Mutating a minibinder against an archaeal signal recognition particle protein

The target is the signal recognition particle 19 kDa protein from Archaeoglobus fulgidus.

Target sequence: MKECVVWTVNLDSKKSRAEGRRIPRRFAVPNVKLHELVEACKELGLKFRAEEKKYPKSWWEEGGRVVVEKRGTKTKLMIELARKIAEIREQKREQKKDKKKKKK

Starting binder, 90 residues: SLAEELFRRIREEFRKAYEEYEDPQTMRVVGMSPVREVVKDYIEDFSKEDLEELRELIKEFRKEDPELYKKFEENFEEILKGIEELLAQQ

The predicted pose of the binder on its target:
């Protein structure tokens, strides 16, 4: 099985290409977090492992990557992951709206 | 207190990751990712006393829920190390 590496910054619309973005900004998602990338891999049924990037001087800094099953080109996979992250964020937003309606 | 609120958020994130992921490495990564973001938001407002309180809350939690603590032991050790490094910067 072929694997590829996808970093959170690869999908992040707040990052320039020099800073690590690897897909067009229109497909990217702002402030991508590692747990969101992991969730997207799980929902797409991809085999993966997650790896944190360590920041020795700033241990609270968040970032990392997944080593993930390559299905198709890396670019298509990255766009699919970014779209899934956006979808999950919208689902969570809708769930919060539904809970507020039930309180009323 | 700020320390109690931060620790409540930490426990919540770890428990959610524990419920969602069976693989231990994935569970710890998913649990820690949002915690780093929360810690980043709080850390600039933390006094020395807040850091000491958070350290004690973690130590007490090891006694209160040793099973969950053990699942996230590496995460807790990293947080404790970070607290000690910040305290030493005085």
């Amino acid at each position: 099985m072929k694997e590829c590496v996808v970093w959170t910054v690869n999908l992040d619309s707040k990052k320039s290409r020099a800073e690590g973005r690897r897909i067009p900004r229109r497909f990217a998602v702002p402030n991508v977090k590692l747990h969101e990338l992991v969730e997207a891999c799980k929902e797409l049924g991809l085999k993966f492992r997650a790896e944190e990037k360590k920041y020795p001087k700033s241990w609270w800094e968040e970032g990392g990557r997944v080593v993930v099953e390559k299905r198709g080109t890396k670019t298509k996979l990255m766009i699919e992951l970014a779209r899934k992250i956006a979808e999950i964020r919208e689902q969570k937003r809708e769930q919060k709206k539904d809970k507020k309606k039930k309180k009323k | 207190s700020l320390a109690e609120e931060l620790f409540r958020r930490i426990r919540e994130e770890f428990r959610k990751a524990y419920e969602e992921y069976e693989d231990p490495q994935t569970m710890r990564v998913v649990g820690m990712s949002p915690v780093r973001e929360v810690v980043k938001d709080y850390i600039e407002d933390f006094s020395k006393e807040d850091l000491e309180e958070l350290r004690e809350l973690i130590k007490e939690f090891r006694k209160e829920d040793p099973e969950l603590y053990k699942k996230f032991e590496e995460n807790f050790e990293e947080i404790l190390k970070g607290i000690e490094e910040l305290l030493a910067q005085q």

Every structure here is computed, and every outcome comes from comparing predicted interfaces rather than from measurement.

Round 1 pairs D23E, in a binder loop, with F76M, in helix 4. Neither original residue keeps contact with the target. Predicted affinity is much lower, and the binder can no longer be placed reliably. Contacts do not explain this, though the mutations may disturb the binder's own fold.

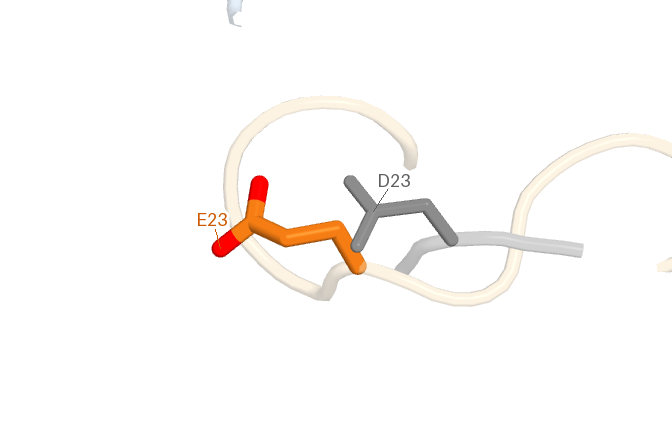
D23E, with the old side chain gray and the new one orange; target residues, blue in other close-ups, are too distant to draw. Each close-up shows one of several predicted models, with close polar atoms joined by dashes; the description keeps to bonds found in a majority of the models.

Round 2 makes T26I and V29I in helix 2, where Thr26 rests on target Phe48 and Val29 on target Leu34, Ala50 and Glu52. Predicted binding is essentially unchanged, so the starting design remains the parent sequence. Ile26 also reaches target Arg49 and Ala50, while Ile29 keeps the same partners. The salt bridge from binder Glu37 to target Lys33 disappears, perhaps offsetting the extra packing.

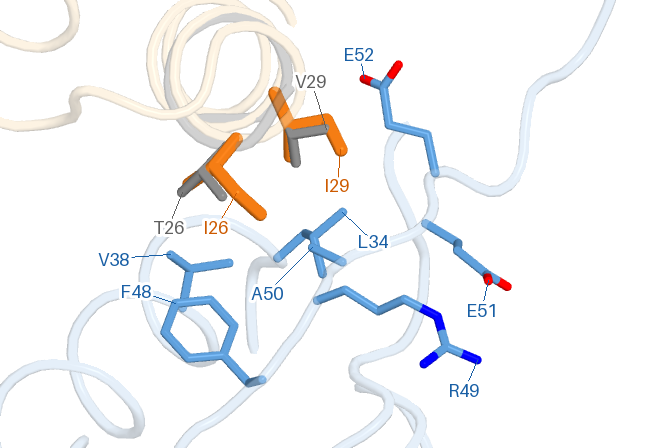
T26I and V29I near target Leu34, Val38 and Phe48 through Glu52.

Round 3 combines E13A, V29I, P34M and L86E. Binder Glu13, in helix 1, has no lasting target contact, and Val29 sits as before. Pro34, in helix 2, touches target His35, and Leu86, in helix 4, touches target Trp60. The variant strongly outperforms the start in silico and becomes the parent sequence. The new side chains keep the old partners, and hydrogen bonds appear from binder Glu86 to target Trp59 and from binder Glu37 to target His35. Replacing proline may let helix 2 settle more comfortably, but this round cannot assign credit among the four mutations.

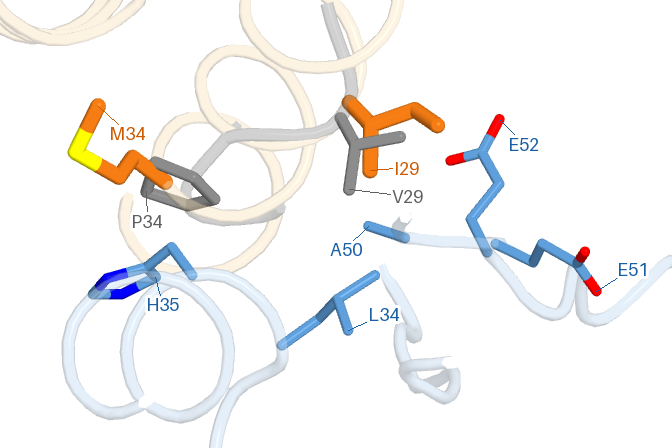
V29I and P34M beside target Leu34, His35, Ala50 and Glu52.

Round 4 tests E37Y alone. This helix 2 glutamate lies against target Lys33 and hydrogen-bonds to target His35. The mutation is predicted to diminish binding severely, leaving no convincing bound arrangement. A carboxylate probably suits those neighbours much better than a bulky, neutral ring does.

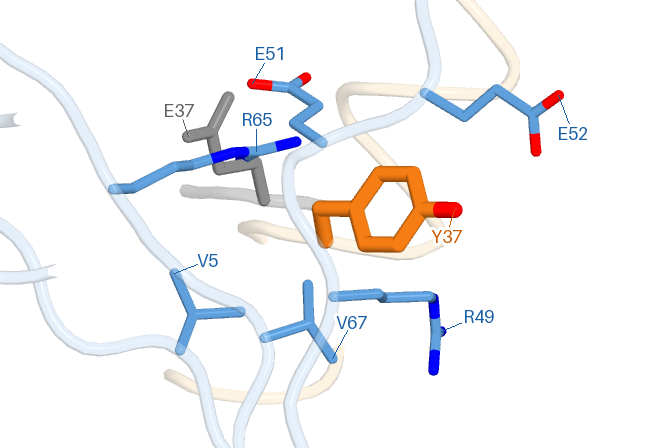
E37Y, with the old binder overlaid on the new pose, near target Arg49, Glu51, Glu52 and Arg65.

In round 5 the mutation is T26L, at a threonine that now only grazes target Val38 and Phe48. Predicted affinity is higher, and Leu26 joins the parent sequence. Leucine packs against both residues, so a longer, wholly nonpolar side chain seems to cover this hydrophobic patch better.

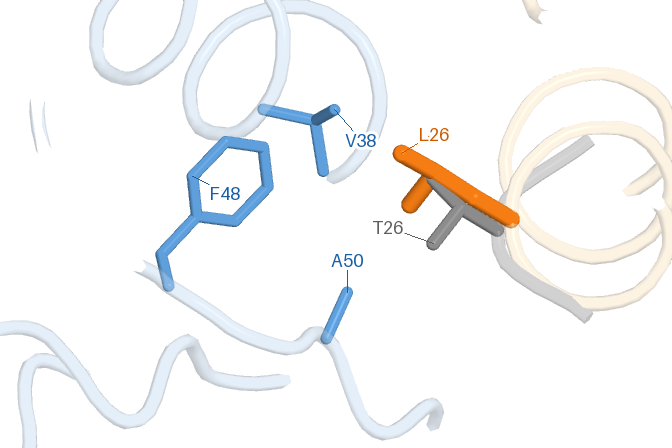
T26L with target Val38, Phe48 and Ala50.

Round 6 brings I29T, M34S, K40R and I83L. In helix 2, Ile29 covers target Leu34 and Ala50, Met34 meets target His35, and Lys40 lies on target Trp60 while pairing with target Glu61. Ile83, in helix 4, brushes target Trp59. The set underperforms the parent sequence by a wide margin in silico. Thr29 and Ser34 hardly reach the target, Arg40 lacks the salt bridge, and Leu83 makes no lasting contact. Lost packing from the smaller, polar residues is a plausible cause, though no mutation is isolated.

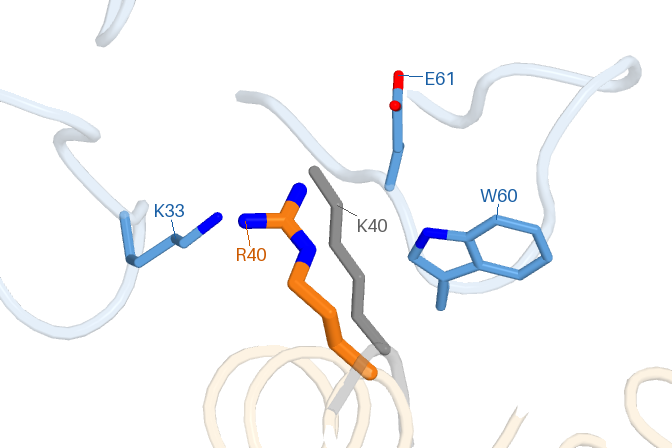
K40R among target Lys33, Trp60 and Glu61.

Round 7 introduces M32R and I43W in helix 2. Met32 makes glancing contact with target Glu52, and Ile43 leans on target Trp60. Predicted affinity is far lower, even though Arg32 forms a salt bridge with that glutamate and Trp43 touches both target Trp59 and Trp60. Meanwhile binder Arg36 loses its hydrogen bond to the target Trp59 backbone, and binder Glu37 comes off target Lys33. The larger side chains may gain their contacts at the expense of more useful ones.

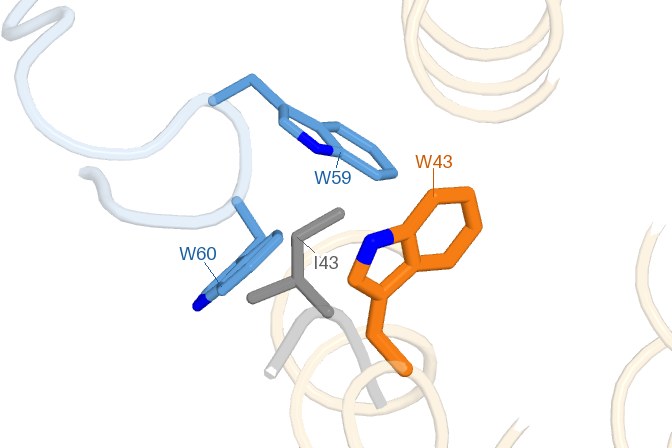
I43W next to target Trp59 and Trp60.

Round 8 makes M34A, K40G, K63E and Q89S. Binder Met34 contacts target His35, and binder Lys40 contacts target Trp60 and Glu61. Lys63 in helix 3 and Gln89 in helix 4 have no regular target partner. Together the mutations are predicted to diminish binding. Ala34 and Gly40 keep only faint contacts, binder Ile29 leaves target Leu34, and binder Glu78 loses its salt bridge to target Lys54. Reduced packing, or glycine loosening the helix, could be responsible.

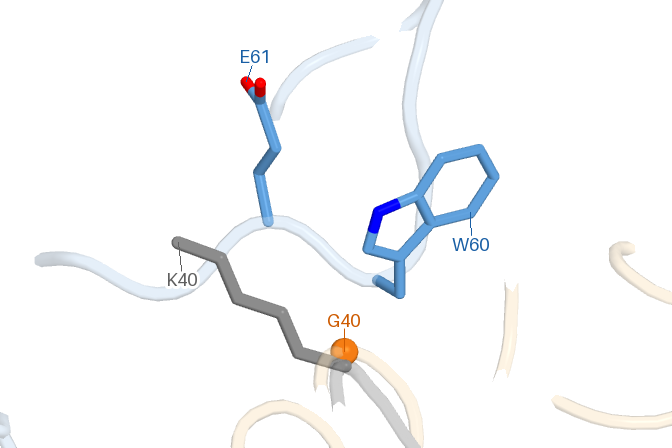
K40G with target Trp60 and Glu61.

Round 9 combines Y21F, L26T, S33I and E37K. Tyr21, in the loop before helix 2, lies on target Val38 and Lys42, and binder Leu26 on target Val38 and Phe48. Binder Ser33 hydrogen-bonds to target Glu62 and the target His35 backbone, while binder Glu37 engages target Lys33 and His35. Predicted affinity is sharply lower, and no dependable pose emerges. Isoleucine cannot make serine's side-chain hydrogen bonds, and Lys37 would put positive charge beside target Lys33. Both are reasonable suspects, but any of the four could contribute.

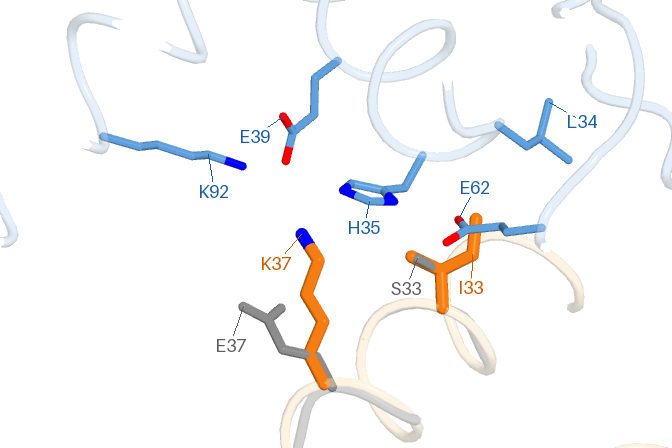
S33I and E37K, with the old binder overlaid on the new pose, near target Leu34, His35, Glu39, Glu62 and Lys92.

Round 10 pairs M34K with E86L. Binder Met34 touches target His35, and binder Glu86 touches target Trp60. The pair is predicted to boost binding, and both mutations enter the parent sequence. Lys34 still lies along the histidine, despite the like charge of target Lys92 nearby, and the restored Leu86 contacts target Trp59 as well as Trp60. Two indole rings probably favor leucine over a charged glutamate.

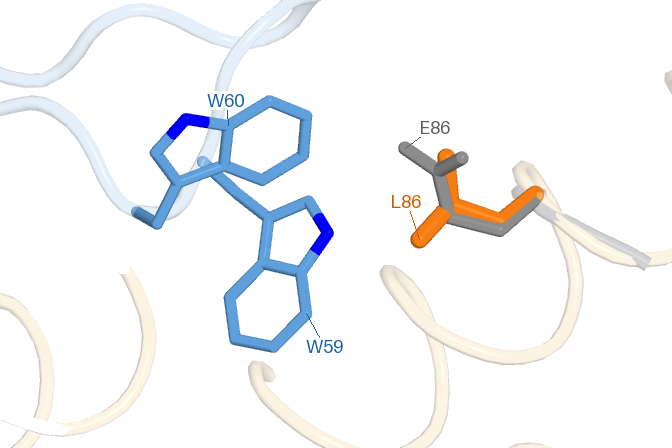
E86L beside target Trp59 and Trp60.

Round 11 makes Y21L and V30N. Binder Tyr21 spans target Val38 and Lys42, and Val30, in helix 2, touches the same valine. In silico, this variant badly underperforms the parent sequence. Leu21 retains only the lysine contact, Asn30 sits against target His35 and Val38, and the backbone of binder Glu20 loses its hydrogen bond to target Lys42. Removing the ring and adding a polar amide likely leaves the target valine with poorer hydrophobic cover.

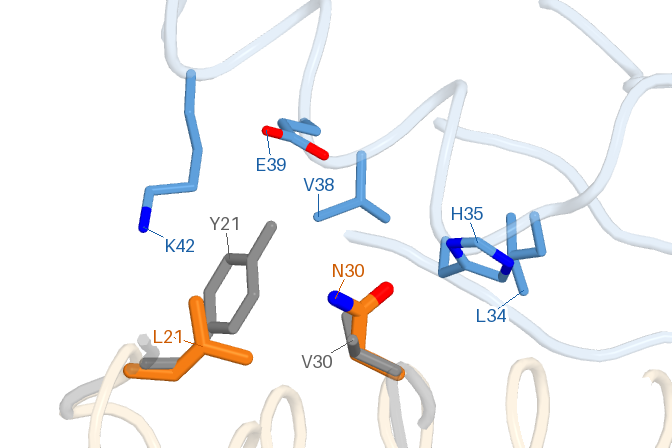
Y21L and V30N around target His35, Val38 and Lys42.

Round 12 brings Y21Q, K40V, I43Y and G82V. Binder Tyr21 again starts on target Val38 and Lys42. Binder Lys40 and Ile43 touch target Trp60, the lysine also pairing with target Glu61, and Gly82 in helix 4 skims target Trp59. Predicted affinity comes out much lower. Gln21 hydrogen-bonds to target Lys42 but gives up Val38, and the backbone bond from binder Glu20 is lost again. Val40 scarcely reaches target Trp60, Tyr43 stays on it, and Val82 adds packing on target Trp59. The resemblance to round 11 suggests that the tyrosine at 21 matters, although neither round changes it alone.

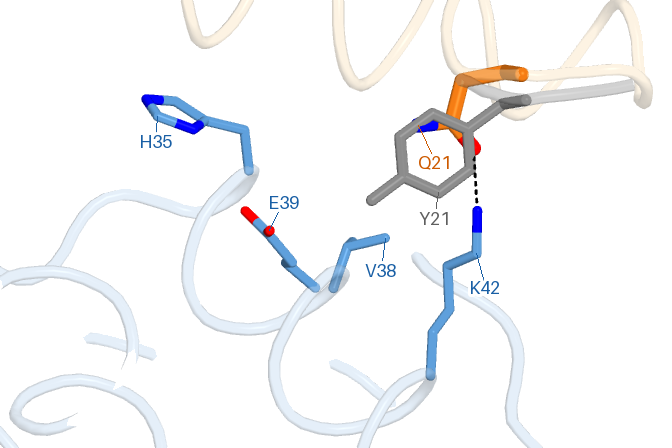
Y21Q with target His35, Val38, Glu39 and Lys42.

Round 13 tests K34M by itself, at the binder lysine that rests on target His35 near target Lys92. Predicted affinity is about level, and the parent sequence keeps Lys34. Methionine preserves the histidine contact and removes the like-charge pairing, while binder Ser33 loses its hydrogen bond to target Glu62. Either long side chain seems to serve, which points to E86L as the source of the gain in round 10.

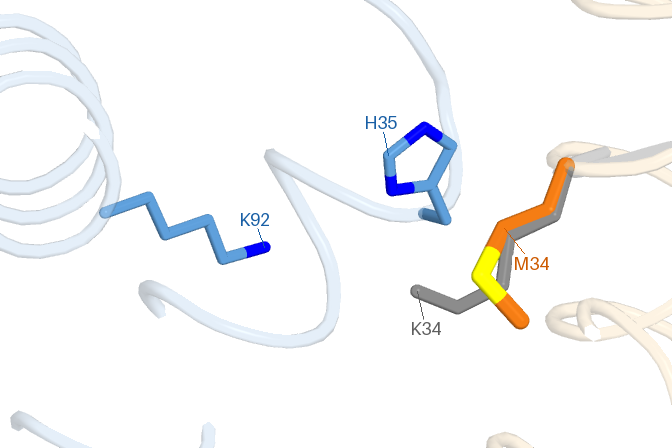
K34M near target His35 and Lys92.

Round 14 makes E20Q and R36V. Glu20, in helix 1, bonds to target Lys42 through its backbone. Arg36, in helix 2, forms a salt bridge with target Glu52, hydrogen-bonds to the target Trp59 backbone, and lies against target Trp60 and Glu62. The mutations are predicted to diminish binding greatly, and the binder's position becomes uncertain. Glutamine could keep a backbone bond, whereas valine has neither arginine's reach nor its charge, so R36V is the likelier cause.

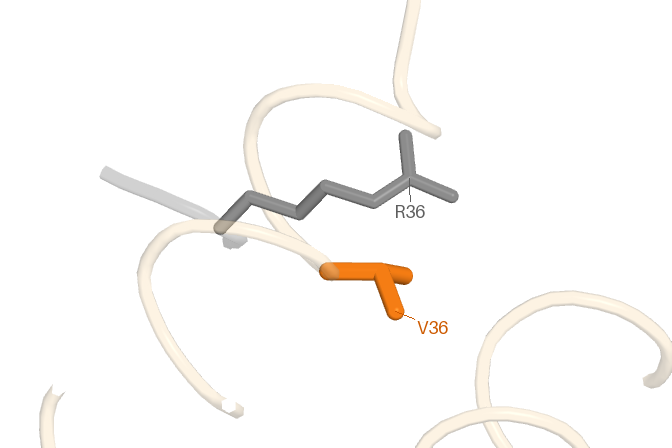
R36V, with the old binder overlaid on the new pose and no target residue near enough to draw.

Round 15 is K40V alone, replacing a lysine that touches target Trp60, pairs with target Glu61 and sits close to target Lys33. The variant roughly matches the parent sequence in silico and is not carried forward. Val40 keeps the tryptophan contact. The salt bridge therefore looks dispensable, perhaps because repulsion from the target lysine goes with it, and K40V by itself is unlikely to explain round 12.

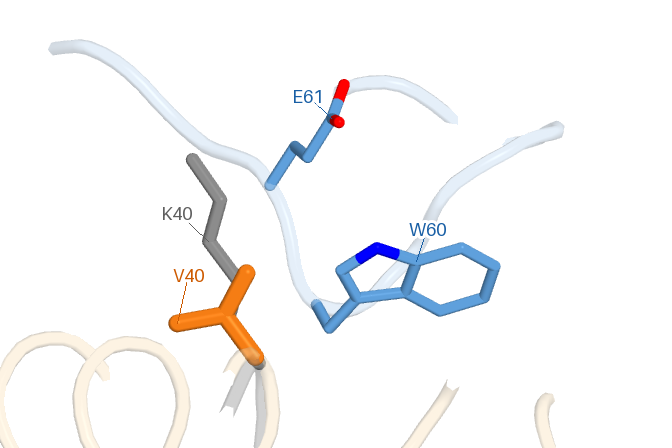
K40V beside target Trp60 and Glu61.

Round 16 restores two starting residues with A13E and K34P. Binder Ala13 has no persistent target contact, and binder Lys34 lies on target His35. Predicted affinity is far lower. Glu13 stays out of contact and Pro34 still touches the histidine, but binder Leu26 leaves target Val38, and binder Arg36 loses its hold on target Trp59 and Trp60. Proline, which lacks a backbone amide hydrogen, may distort helix 2. That reading fits round 3, although positions 13 and 34 change together both times.

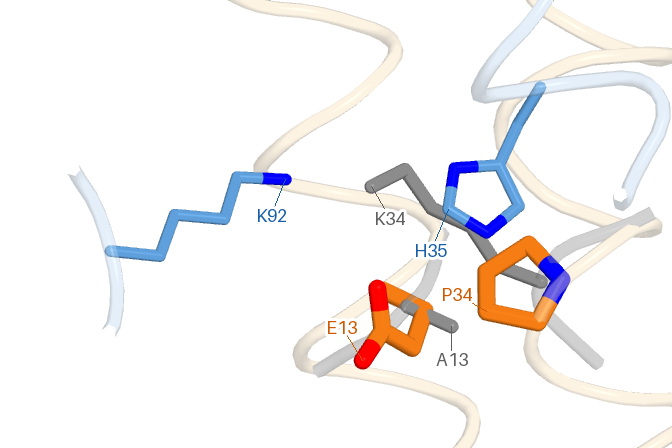
A13E and K34P, with target His35 and Lys92.

Round 17 pairs K34N with V39I in helix 2, where Lys34 contacts target His35 and Val39 sits against target Trp59 and Trp60. The variant underperforms heavily in silico. Asn34 adds a hydrogen bond to the histidine and Ile39 keeps both tryptophans. Binder Ser33 loses its bond to target Glu62, but that also happens without penalty in round 13, so the contacts explain little. Asparagine's low helix propensity or crowding by isoleucine might be responsible.

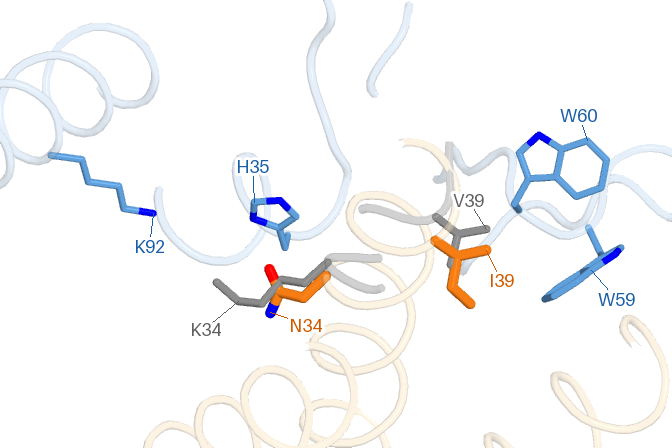
K34N and V39I with target His35, Trp59, Trp60 and Lys92.

The best design overall is the parent sequence from round 10, carrying E13A, T26L, V29I and P34K relative to the start. Its interface is modelled with confidence, and its predicted affinity is far higher than that of the starting binder.

Final binder: SLAEELFRRIREAFRKAYEEYEDPQLMRIVGMSKVREVVKDYIEDFSKEDLEELRELIKEFRKEDPELYKKFEENFEEILKGIEELLAQQ

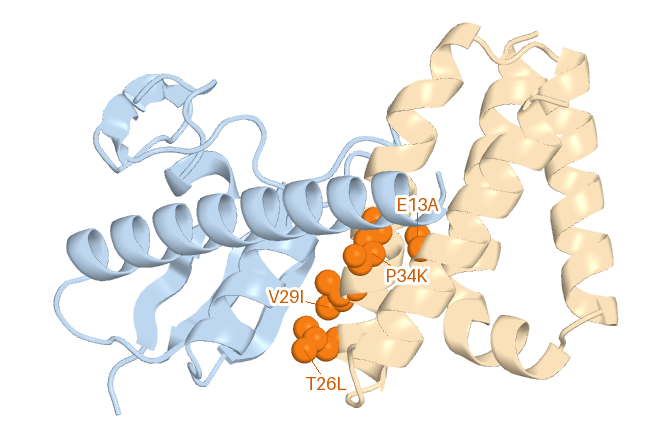
The final complex, with the target pale blue, the binder pale orange and the side chains that differ from the start as orange spheres.

The predictions favor a binder whose helix 2 spans two hydrophobic patches on the target. The patch formed by target Leu34, Val38, Phe48 and Ala50 is best served by leucine at binder position 26, supported by tyrosine at 21 and aliphatic side chains at 29 and 30. Target Trp59 and Trp60 suit moderately sized nonpolar residues, namely binder Val39, Ile43, Ile79 and Leu86. Between the patches, the favored designs keep a small hydrogen-bonding serine at binder position 33, arginine at 36 and glutamate at 37. Binder position 34 does well with a long, helix-friendly lysine or methionine, and position 40 accepts lysine or valine.

The predictions disfavor tyrosine at binder position 37. With less certainty, because the mutations come in groups, they also disfavor proline or short side chains at 34, polar residues at 29 and 30, a positive charge at 37, large aromatics at 43, and the loss of binder Tyr21, Ser33 or Arg36.